The target is an ASCH domain-containing protein from Alphaproteobacteria.

Target sequence: MKSGKKDIELRLYDDKRKLIQIGDMIEFANFSDSRNTFCAEVVALHRAADFASLCQKIDCRRAGMESPEELIKVLAEFYPAERQKEFGVVGIEVKREE

Starting antibody Fv, numbered sequentially along each chain: VH: QVQLQESGPELVKPGASVKISCKASGYTLKYYGDSWVKQSNGKSLEWIGIIRSHNGYTNYNQKFKGKATLTVDQASSTAYMQLNSLTSEDSAVYYCVRTELLGKRPIYWGQGTTLTVSS VL: DIVLTQSPSSIYASLGERVTLTCKASQDNNVVVNWFQQKPGKSPKTLIYRNSDLMDGVPSRFSGGGSGQDYSLTISSLEFEDIGIYYCLQTVYYPWTFGGGTRLEIK

Predicted structure:
Amino acid sequence: MKSGKKDIELRLYDDKRKLIQIGDMIEFANFSDSRNTFCAEVVALHRAADFASLCQKIDCRRAGMESPEELIKVLAEFYPAERQKEFGVVGIEVKREE
Amino acid sequence: QVQLQESGPELVKPGASVKISCKASGYTLKYYGDSWVKQSNGKSLEWIGIIRSHNGYTNYNQKFKGKATLTVDQASSTAYMQLNSLTSEDSAVYYCVRTELLGKRPIYWGQGTTLTVSS
Amino acid sequence: DIVLTQSPSSIYASLGERVTLTCKASQDNNVVVNWFQQKPGKSPKTLIYRNSDLMDGVPSRFSGGGSGQDYSLTISSLEFEDIGIYYCLQTVYYPWTFGGGTRLEIK
Repeated sequence: MKSGKKDIELRLYDDKRKLIQIGDMIEFANFSDSRNTFCAEVVALHRAADFASLCQKIDCRRAGMESPEELIKVLAEFYPAERQKEFGVVGIEVKREE
Repeated sequence: QVQLQESGPELVKPGASVKISCKASGYTLKYYGDSWVKQSNGKSLEWIGIIRSHNGYTNYNQKFKGKATLTVDQASSTAYMQLNSLTSEDSAVYYCVRTELLGKRPIYWGQGTTLTVSS
Repeated sequence: DIVLTQSPSSIYASLGERVTLTCKASQDNNVVVNWFQQKPGKSPKTLIYRNSDLMDGVPSRFSGGGSGQDYSLTISSLEFEDIGIYYCLQTVYYPWTFGGGTRLEIK
């Protein structure tokens, strides 16, 4: 997050994510140790119909992907196209608390 | 469970400034937003702005930029709103509205501060 | 700015009746709506936050729901203490915006 390489989290815009508000603090688990967490502040919500459309709004490298093609392929494995169509998608832009 | 206590009523002259406080008791929150709301004539509600406790970030309703300045003392769980260059149009009840920012984000209201600007 | 339109502006209902208030957002941004009650001469009291979550101490006869542009507050069985003005508030986007209120009275 501080490096400026990854500061957007990608999710389906499901019922849980529809409750996120700008200014919310979100607690994230460390990938290597789920007990080690950090907090980040929501600064923007980037909505789109699917991840392909989202890539036209945001730089995919901010979400940790090398290219739009990689992003679409990788996320389709976690979020099938019919789920994206049902809920839409969201890029949650955060600023990590120092 | 959280109780918000605002400073008491203010009677001031046009052109003056006033600083209204909002202190939480019973529970101390690490991450909160303190918003301020103006209620005119017991009905019309307007959001003035918000300050976040942990970093001092502010966002103001454009209508109140230059009129209101928000500050916070994190150590005492006290937020402040200063209103400048007062006119009779600033006469209203002002509420602090506190939101926990982590977790389920419940919303608490202060008891209100009546401001009267008399010419 | 998100405009919230509450309807009806006034409700006259009998004790024990089911009462539903509505709050419509001007845009399909799927805002998060909070509901608060204000009795004459008193400060506001939040009843519902996050569309449907009850604040502690709020009676279970109150419920909230909705999504997209359409949100509602329901009182399953009206009680005398429920008289007052009810407002919706959205908190997703700045500036925060309020509905115009619904006045609830008992016949």

Every structure and binding effect described here was computed, not measured.

## Trial 1: Heavy 102, light 30 and 92

Heavy L102G, light N30G and light V92N changed residues that touched target M25 and I26, K18, and (faintly) Q21, respectively. The edits seemed to diminish predicted affinity, so the starting design remained the incumbent. No reliable pose emerged, perhaps because the glycines removed packing and loosened the loops.

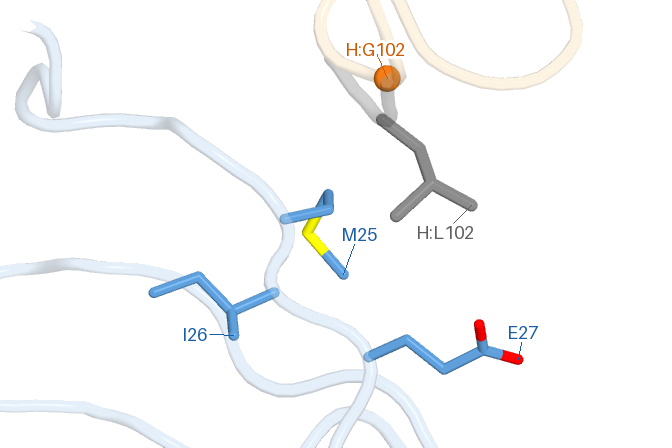
Heavy L102G is shown with target M25, I26 and E27 (old side chain gray, new orange, target residues blue). Dashes in these pictures mark polar contacts in a single prediction; only those that persist from model to model count as bonds in the text.

## Trial 2: Heavy 52 and 101

Heavy R52F replaced an arginine lying against target G23 and salt-bridged to E41, while heavy L101G changed a residue hydrogen-bonded backbone to backbone with target M25. In predicted binding, this was a step backward from the incumbent. The variant's placement was uncertain, but phenylalanine offers no hydrogen bond to a carboxylate, and glycine may have made the backbone too mobile.

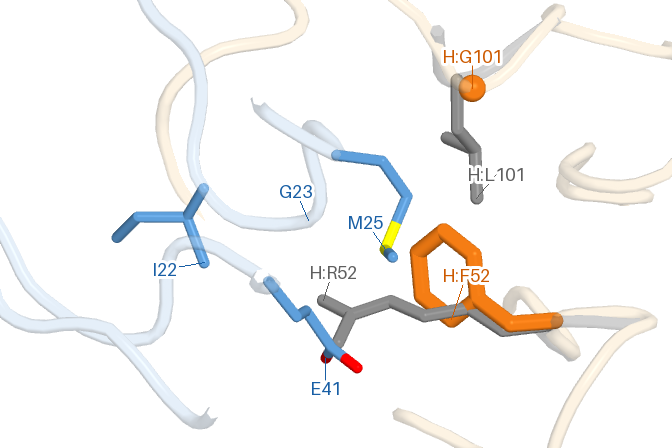
Heavy R52F and L101G are overlaid on the incumbent's pose near target G23, M25 and E41.

## Trial 3: Heavy 52 and 105, light 94

Heavy R52N and R105Y removed the arginines paired with target E41 and D24, and light Y94D changed a residue without steady contacts. The binder was predicted to bind less tightly. No dependable complex formed, plausibly because so much positive charge had left a surface facing acidic residues.

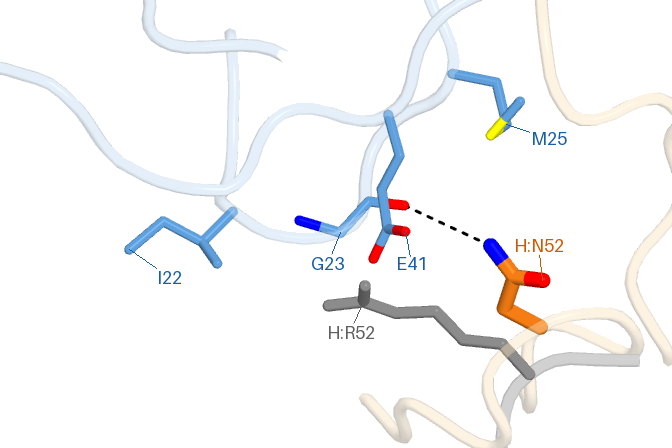
Heavy R52N is shown with target G23, M25 and E41.

## Trial 4: Heavy 105, light 28 and 32

Consider heavy R105N with light D28W and V32K. Heavy R105 had held target D24 and the L19 backbone, light V32 rested on target L19, and light D28 had no regular partner. The edits hurt predicted binding. The pose was unresolved; a lost salt bridge or a charge beside leucine could have been responsible.

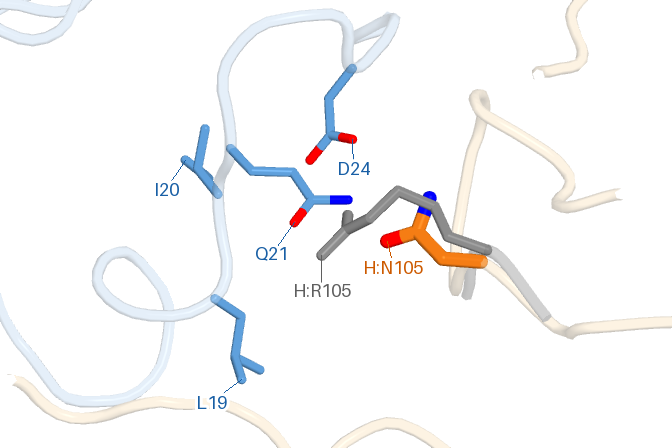
Heavy R105N appears beside target L19, Q21 and D24.

## Trial 5: Heavy 31 and 101, light 93

Heavy Y31L replaced a tyrosine that lay against target M25, C39 and E97 and hydrogen-bonded to E97. Heavy L101H changed target M25's backbone partner, and light Y93R a residue grazing target R47. Modelled affinity seemed to fall. The interface could not be placed, though leucine's lack of a ring and hydroxyl may have contributed.

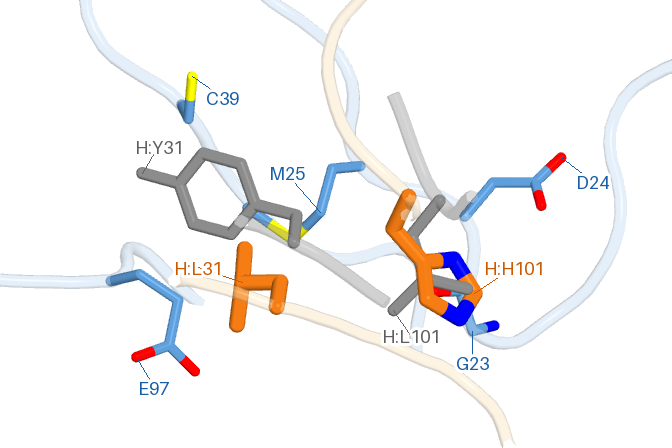
Heavy Y31L and L101H are shown with target M25, C39 and E97.

## Trial 6: Heavy 31, 52 and 102

Heavy Y31L, R52G and L102V shortened the side chains covering target M25 and removed the one salt-bridged to E41. For predicted binding, this was a setback. With no trustworthy pose, reduced coverage of that strand remained only a plausible explanation.

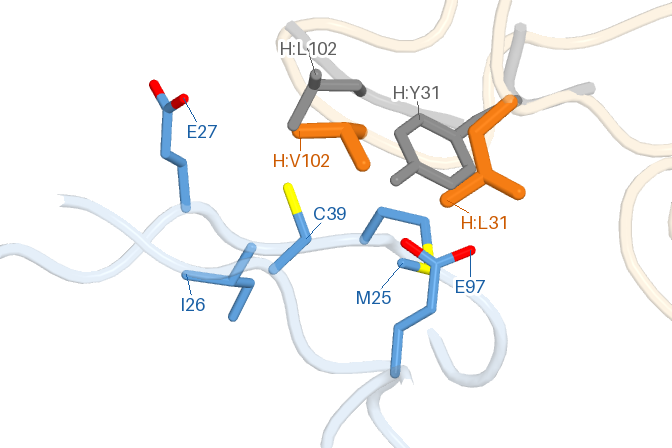
Heavy Y31L and L102V are overlaid on the incumbent's pose near target M25, I26, C39 and E97.

## Trial 7: Heavy 31 and 105

Heavy Y31W and R105I replaced the polar partners of target E97 and D24. In the prediction, the binder appeared to hold the target less tightly. Its position was ill-defined, possibly because greasier side chains served those carboxylates poorly.

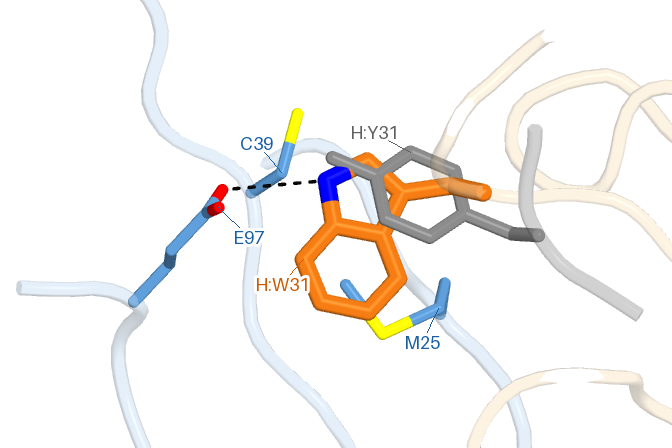
Heavy Y31W appears beside target M25, C39 and E97.

## Trial 8: Heavy 31, light 91

Take heavy Y31D, at the tyrosine bonded to target E97, and light T91S, at a threonine brushing target Q21. The pair hurt predicted binding, and the starting design stayed the incumbent. No settled pose resulted; aspartate may have repelled target E97 while leaving M25 uncovered.

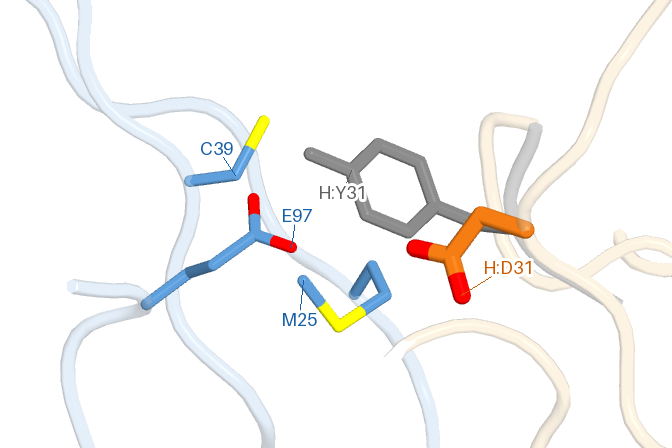
Heavy Y31D is overlaid on the incumbent's pose near target M25, C39 and E97.

## Trial 9: Heavy 52 and 101

Heavy R52H and L101M changed the arginine salt-bridged to target E41 and the leucine backbone-paired with M25. They seemed to enhance predicted affinity greatly, and both were carried forward.

Heavy H52 hydrogen-bonded to target E41, while heavy M101 kept the backbone pairing and settled against target M25 and E41. Heavy R105 moved its hydrogen bond from the backbone of target L19 to that of I22, which also gained a backbone bond with light V92 and packing from light Y93. Heavy Y31 and R105 lost packing against target C39 and D24, respectively. Compact histidine and flexible methionine probably let the antibody seat better, though neither edit was tested alone.

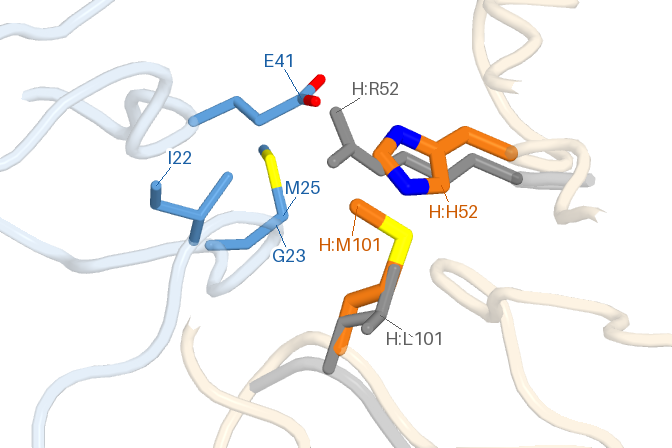
Heavy L101M and R52H are shown with target I22, G23, M25 and E41.

## Trial 10: Heavy 52 and 101, light 92

Heavy H52R and M101L restored the original residues facing target E41 and M25. Light V92N replaced a valine touching target Q21 and backbone-bonded to I22. In predicted binding, this was a large step backward. The salt bridge to target E41 returned, but light V92's and heavy R105's bonds to target I22 disappeared, as did hydrogen bonds to target E97 and Y13. Overall seating apparently mattered more than that charge pair.

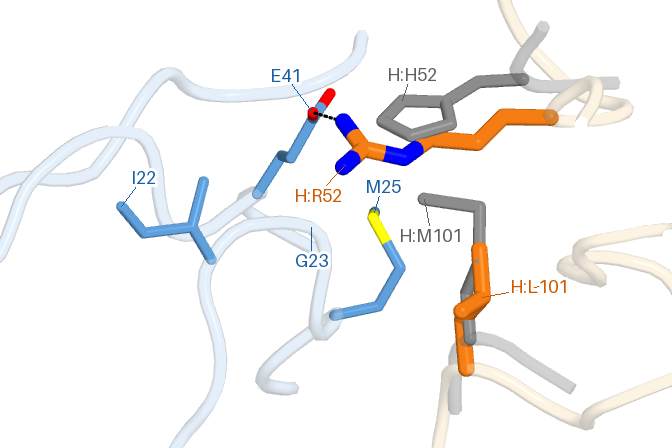
Heavy M101L and H52R are shown with target I22, G23, M25 and E41.

## Trial 11: Light 31 and 50

Light V31E changed a residue skimming target K18, and light R50F one resting on target L19. The binder was predicted to bind far less tightly. No credible pose remained to explain why, although both substitutions looked chemically compatible with those neighbours.

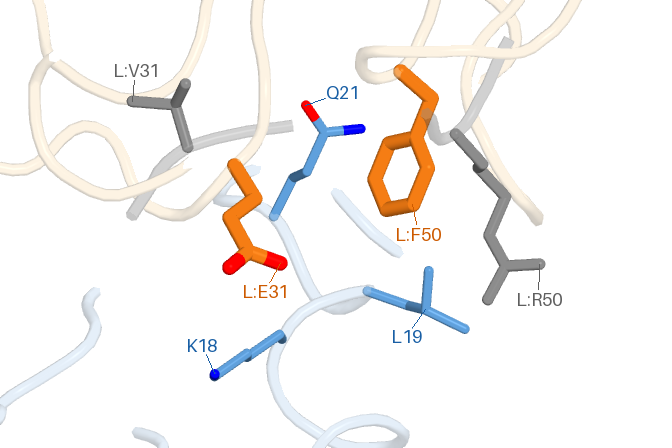
Light R50F and V31E appear beside target K18, L19 and Q21.

## Trial 12: Heavy 57 and 102, light 92

Next came heavy Y57Q, heavy L102Y and light V92P, at residues that grazed target E41, leaned on M25 and bonded to the I22 backbone, respectively. They hurt predicted binding badly. The pose was uncertain, but proline lacks an amide hydrogen and constrains the backbone, so it may have disrupted the pairing with target I22.

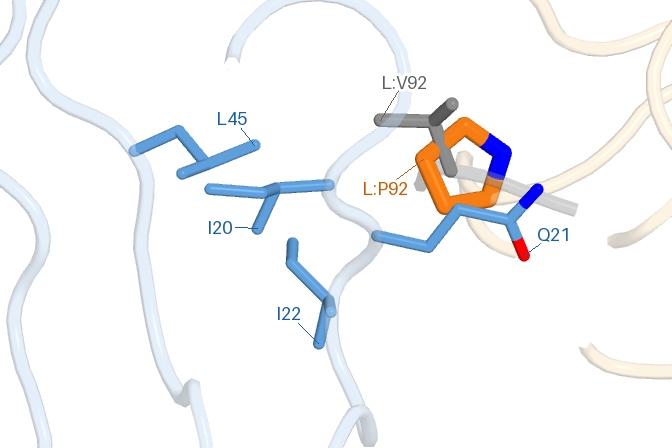
Light V92P is shown with target Q21, I22 and L45.

## Trial 13: Heavy 103, light 30

Heavy G103A altered a glycine at the edge of target M25. Light N30A removed an amide hydrogen-bonded to target Y13 and the K18 backbone. The edits seemed to lower computed affinity. Light A30 still touched target K18 but made neither bond, and heavy A103 had no lasting contact. Losing the amide was a likely cost, though the heavy loop may also have needed glycine's flexibility.

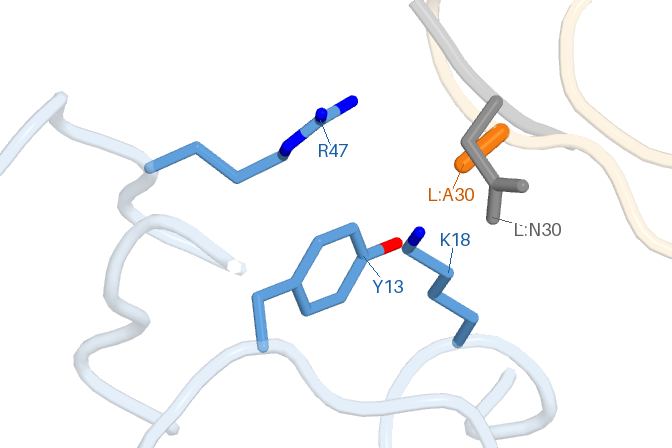
Light N30A appears beside target Y13, K18 and R47.

## Trial 14: Heavy 54 and 102, light 28

Heavy H54Y changed a hydrogen-bond partner of target E41, heavy L102M a leucine against target M25, and light D28Y a residue without a steady partner. In predicted binding, this was an improvement, and the variant became the incumbent.

Heavy Y54 kept the bond while lying against target M25 and E41, heavy M102 reached target C39 as well as M25, and light Y28 only brushed target R47. Broader coverage of the target's strands probably outweighed the loss of heavy M101's packing against target M25 and E41 and of light N30's bond to target Y13.

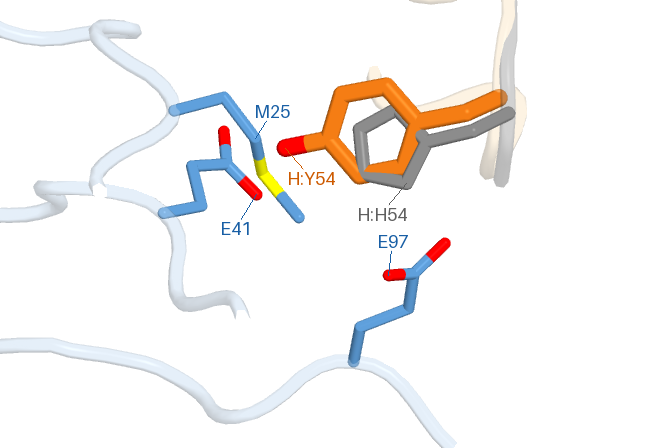
Heavy H54Y is shown with target M25, E41 and E97.

## Trial 15: Heavy 55, light 29 and 51

Heavy N55R replaced an asparagine hydrogen-bonded to target E41, while light N29D and N51L changed residues in marginal contact with target R47 and L19. The modelled binder appeared to bind far less tightly. Heavy R55 formed a salt bridge with target E41 but pressed against the positive target K95, and neither edited light residue held a contact. Heavy Y54 lost its bond to target E41, and light Y93 left target L45. Repulsion and a disturbed hydrogen-bond network may have outweighed the new bridge.

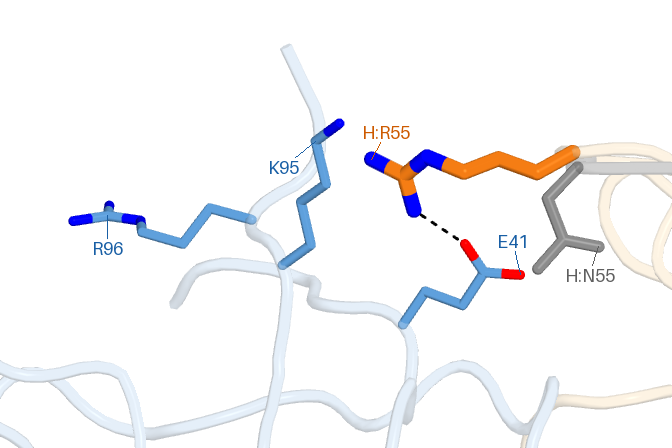
Heavy N55R is shown with target E41, K95 and R96, with the incumbent overlaid on the new pose.

## Trial 16: Heavy 31, light 93 and 94

Consider heavy Y31N with light Y93F and Y94F. The heavy tyrosine had engaged target M25 and E97, both light tyrosines touched target I22, and light Y93 also reached target L45. The edits severely hurt predicted binding. No reliable pose emerged; losing the heavy-chain ring was a plausible cause, but the light-chain hydroxyls could also have mattered.

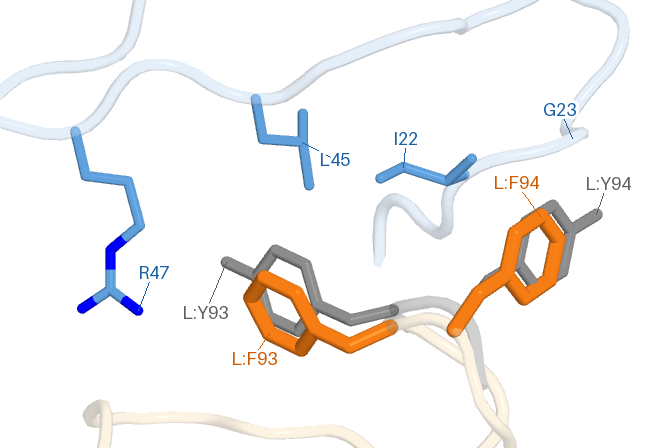
Light Y93F and Y94F are overlaid on the incumbent's pose near target I22, L45 and R47.

## Trial 17: Light 91 and 93

Light T91V replaced a threonine hydrogen-bonded to target Q21, and light Y93V a ring spanning target I22 and L45. Predicted affinity seemed to drop sharply. The complex was poorly defined, and valine presumably supplied neither threonine's polarity nor tyrosine's reach.

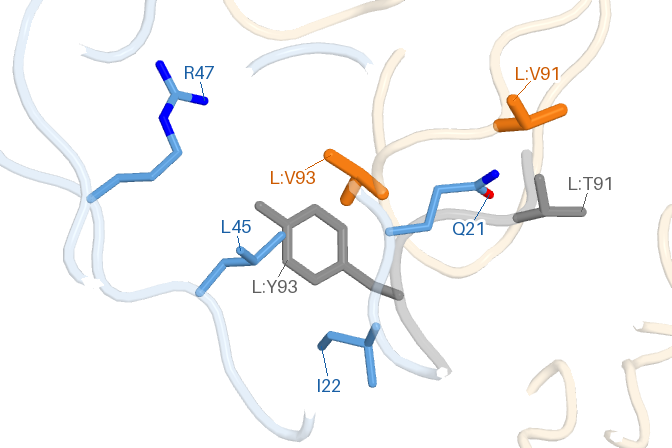
Light T91V and Y93V appear beside target Q21, I22 and L45.

## Trial 18: Heavy 31, light 30 and 91

Heavy Y31R, light N30Y and light T91Y replaced hydrogen-bond partners of target E97, the K18 backbone and Q21, respectively. For predicted binding, this was a large step back from the incumbent. The variant could not be positioned reliably, perhaps because rings crowded sites suited to small polar residues, or because the heavy tyrosine was gone.

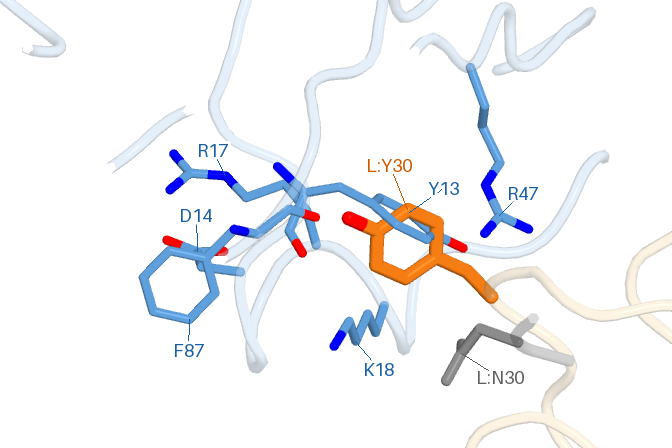
Light N30Y is overlaid on the incumbent's pose near target Y13, K18 and R47.

## What the predictions favor

The best design came from trial 14 and was predicted to bind far better than the start. It carried heavy R52H, H54Y, L101M and L102M, plus light D28Y.

Final sequence: VH: QVQLQESGPELVKPGASVKISCKASGYTLKYYGDSWVKQSNGKSLEWIGIIHSYNGYTNYNQKFKGKATLTVDQASSTAYMQLNSLTSEDSAVYYCVRTEMMGKRPIYWGQGTTLTVSS VL: DIVLTQSPSSIYASLGERVTLTCKASQYNNVVVNWFQQKPGKSPKTLIYRNSDLMDGVPSRFSGGGSGQDYSLTISSLEFEDIGIYYCLQTVYYPWTFGGGTRLEIK

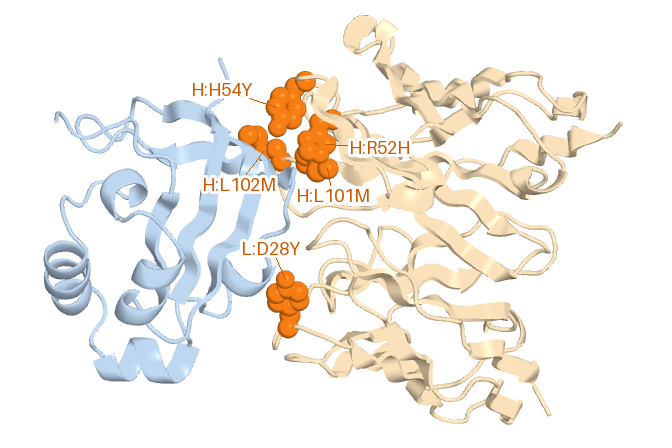
The final complex is shown with the target pale blue, the binder pale orange and side chains differing from the start as orange spheres.

On the heavy chain, the predictions favored surrounding target E41 with neutral hydrogen-bonding side chains (heavy H52, Y54 and N55). Around target M25 they favored rings and flexible hydrophobic residues: heavy Y31, which also bonded to target E97, heavy M102, and heavy M101 with its backbone pairing. Positive charge suited heavy R105, opposite target D24 and the I22 backbone.

On the light chain, they favored small polar residues at light N30 and T91, facing target K18 and Q21. Light V92 supplied a backbone bond to target I22, light Y93 and Y94 laid rings against that residue, and light V32 and R50 covered target L19.

The predictions argued against arginine around target E41, replacing heavy Y31 or R105, glycine at heavy 101 or 102, and proline at light 92. Because every trial combined edits, these preferences rest on combinations rather than isolated effects.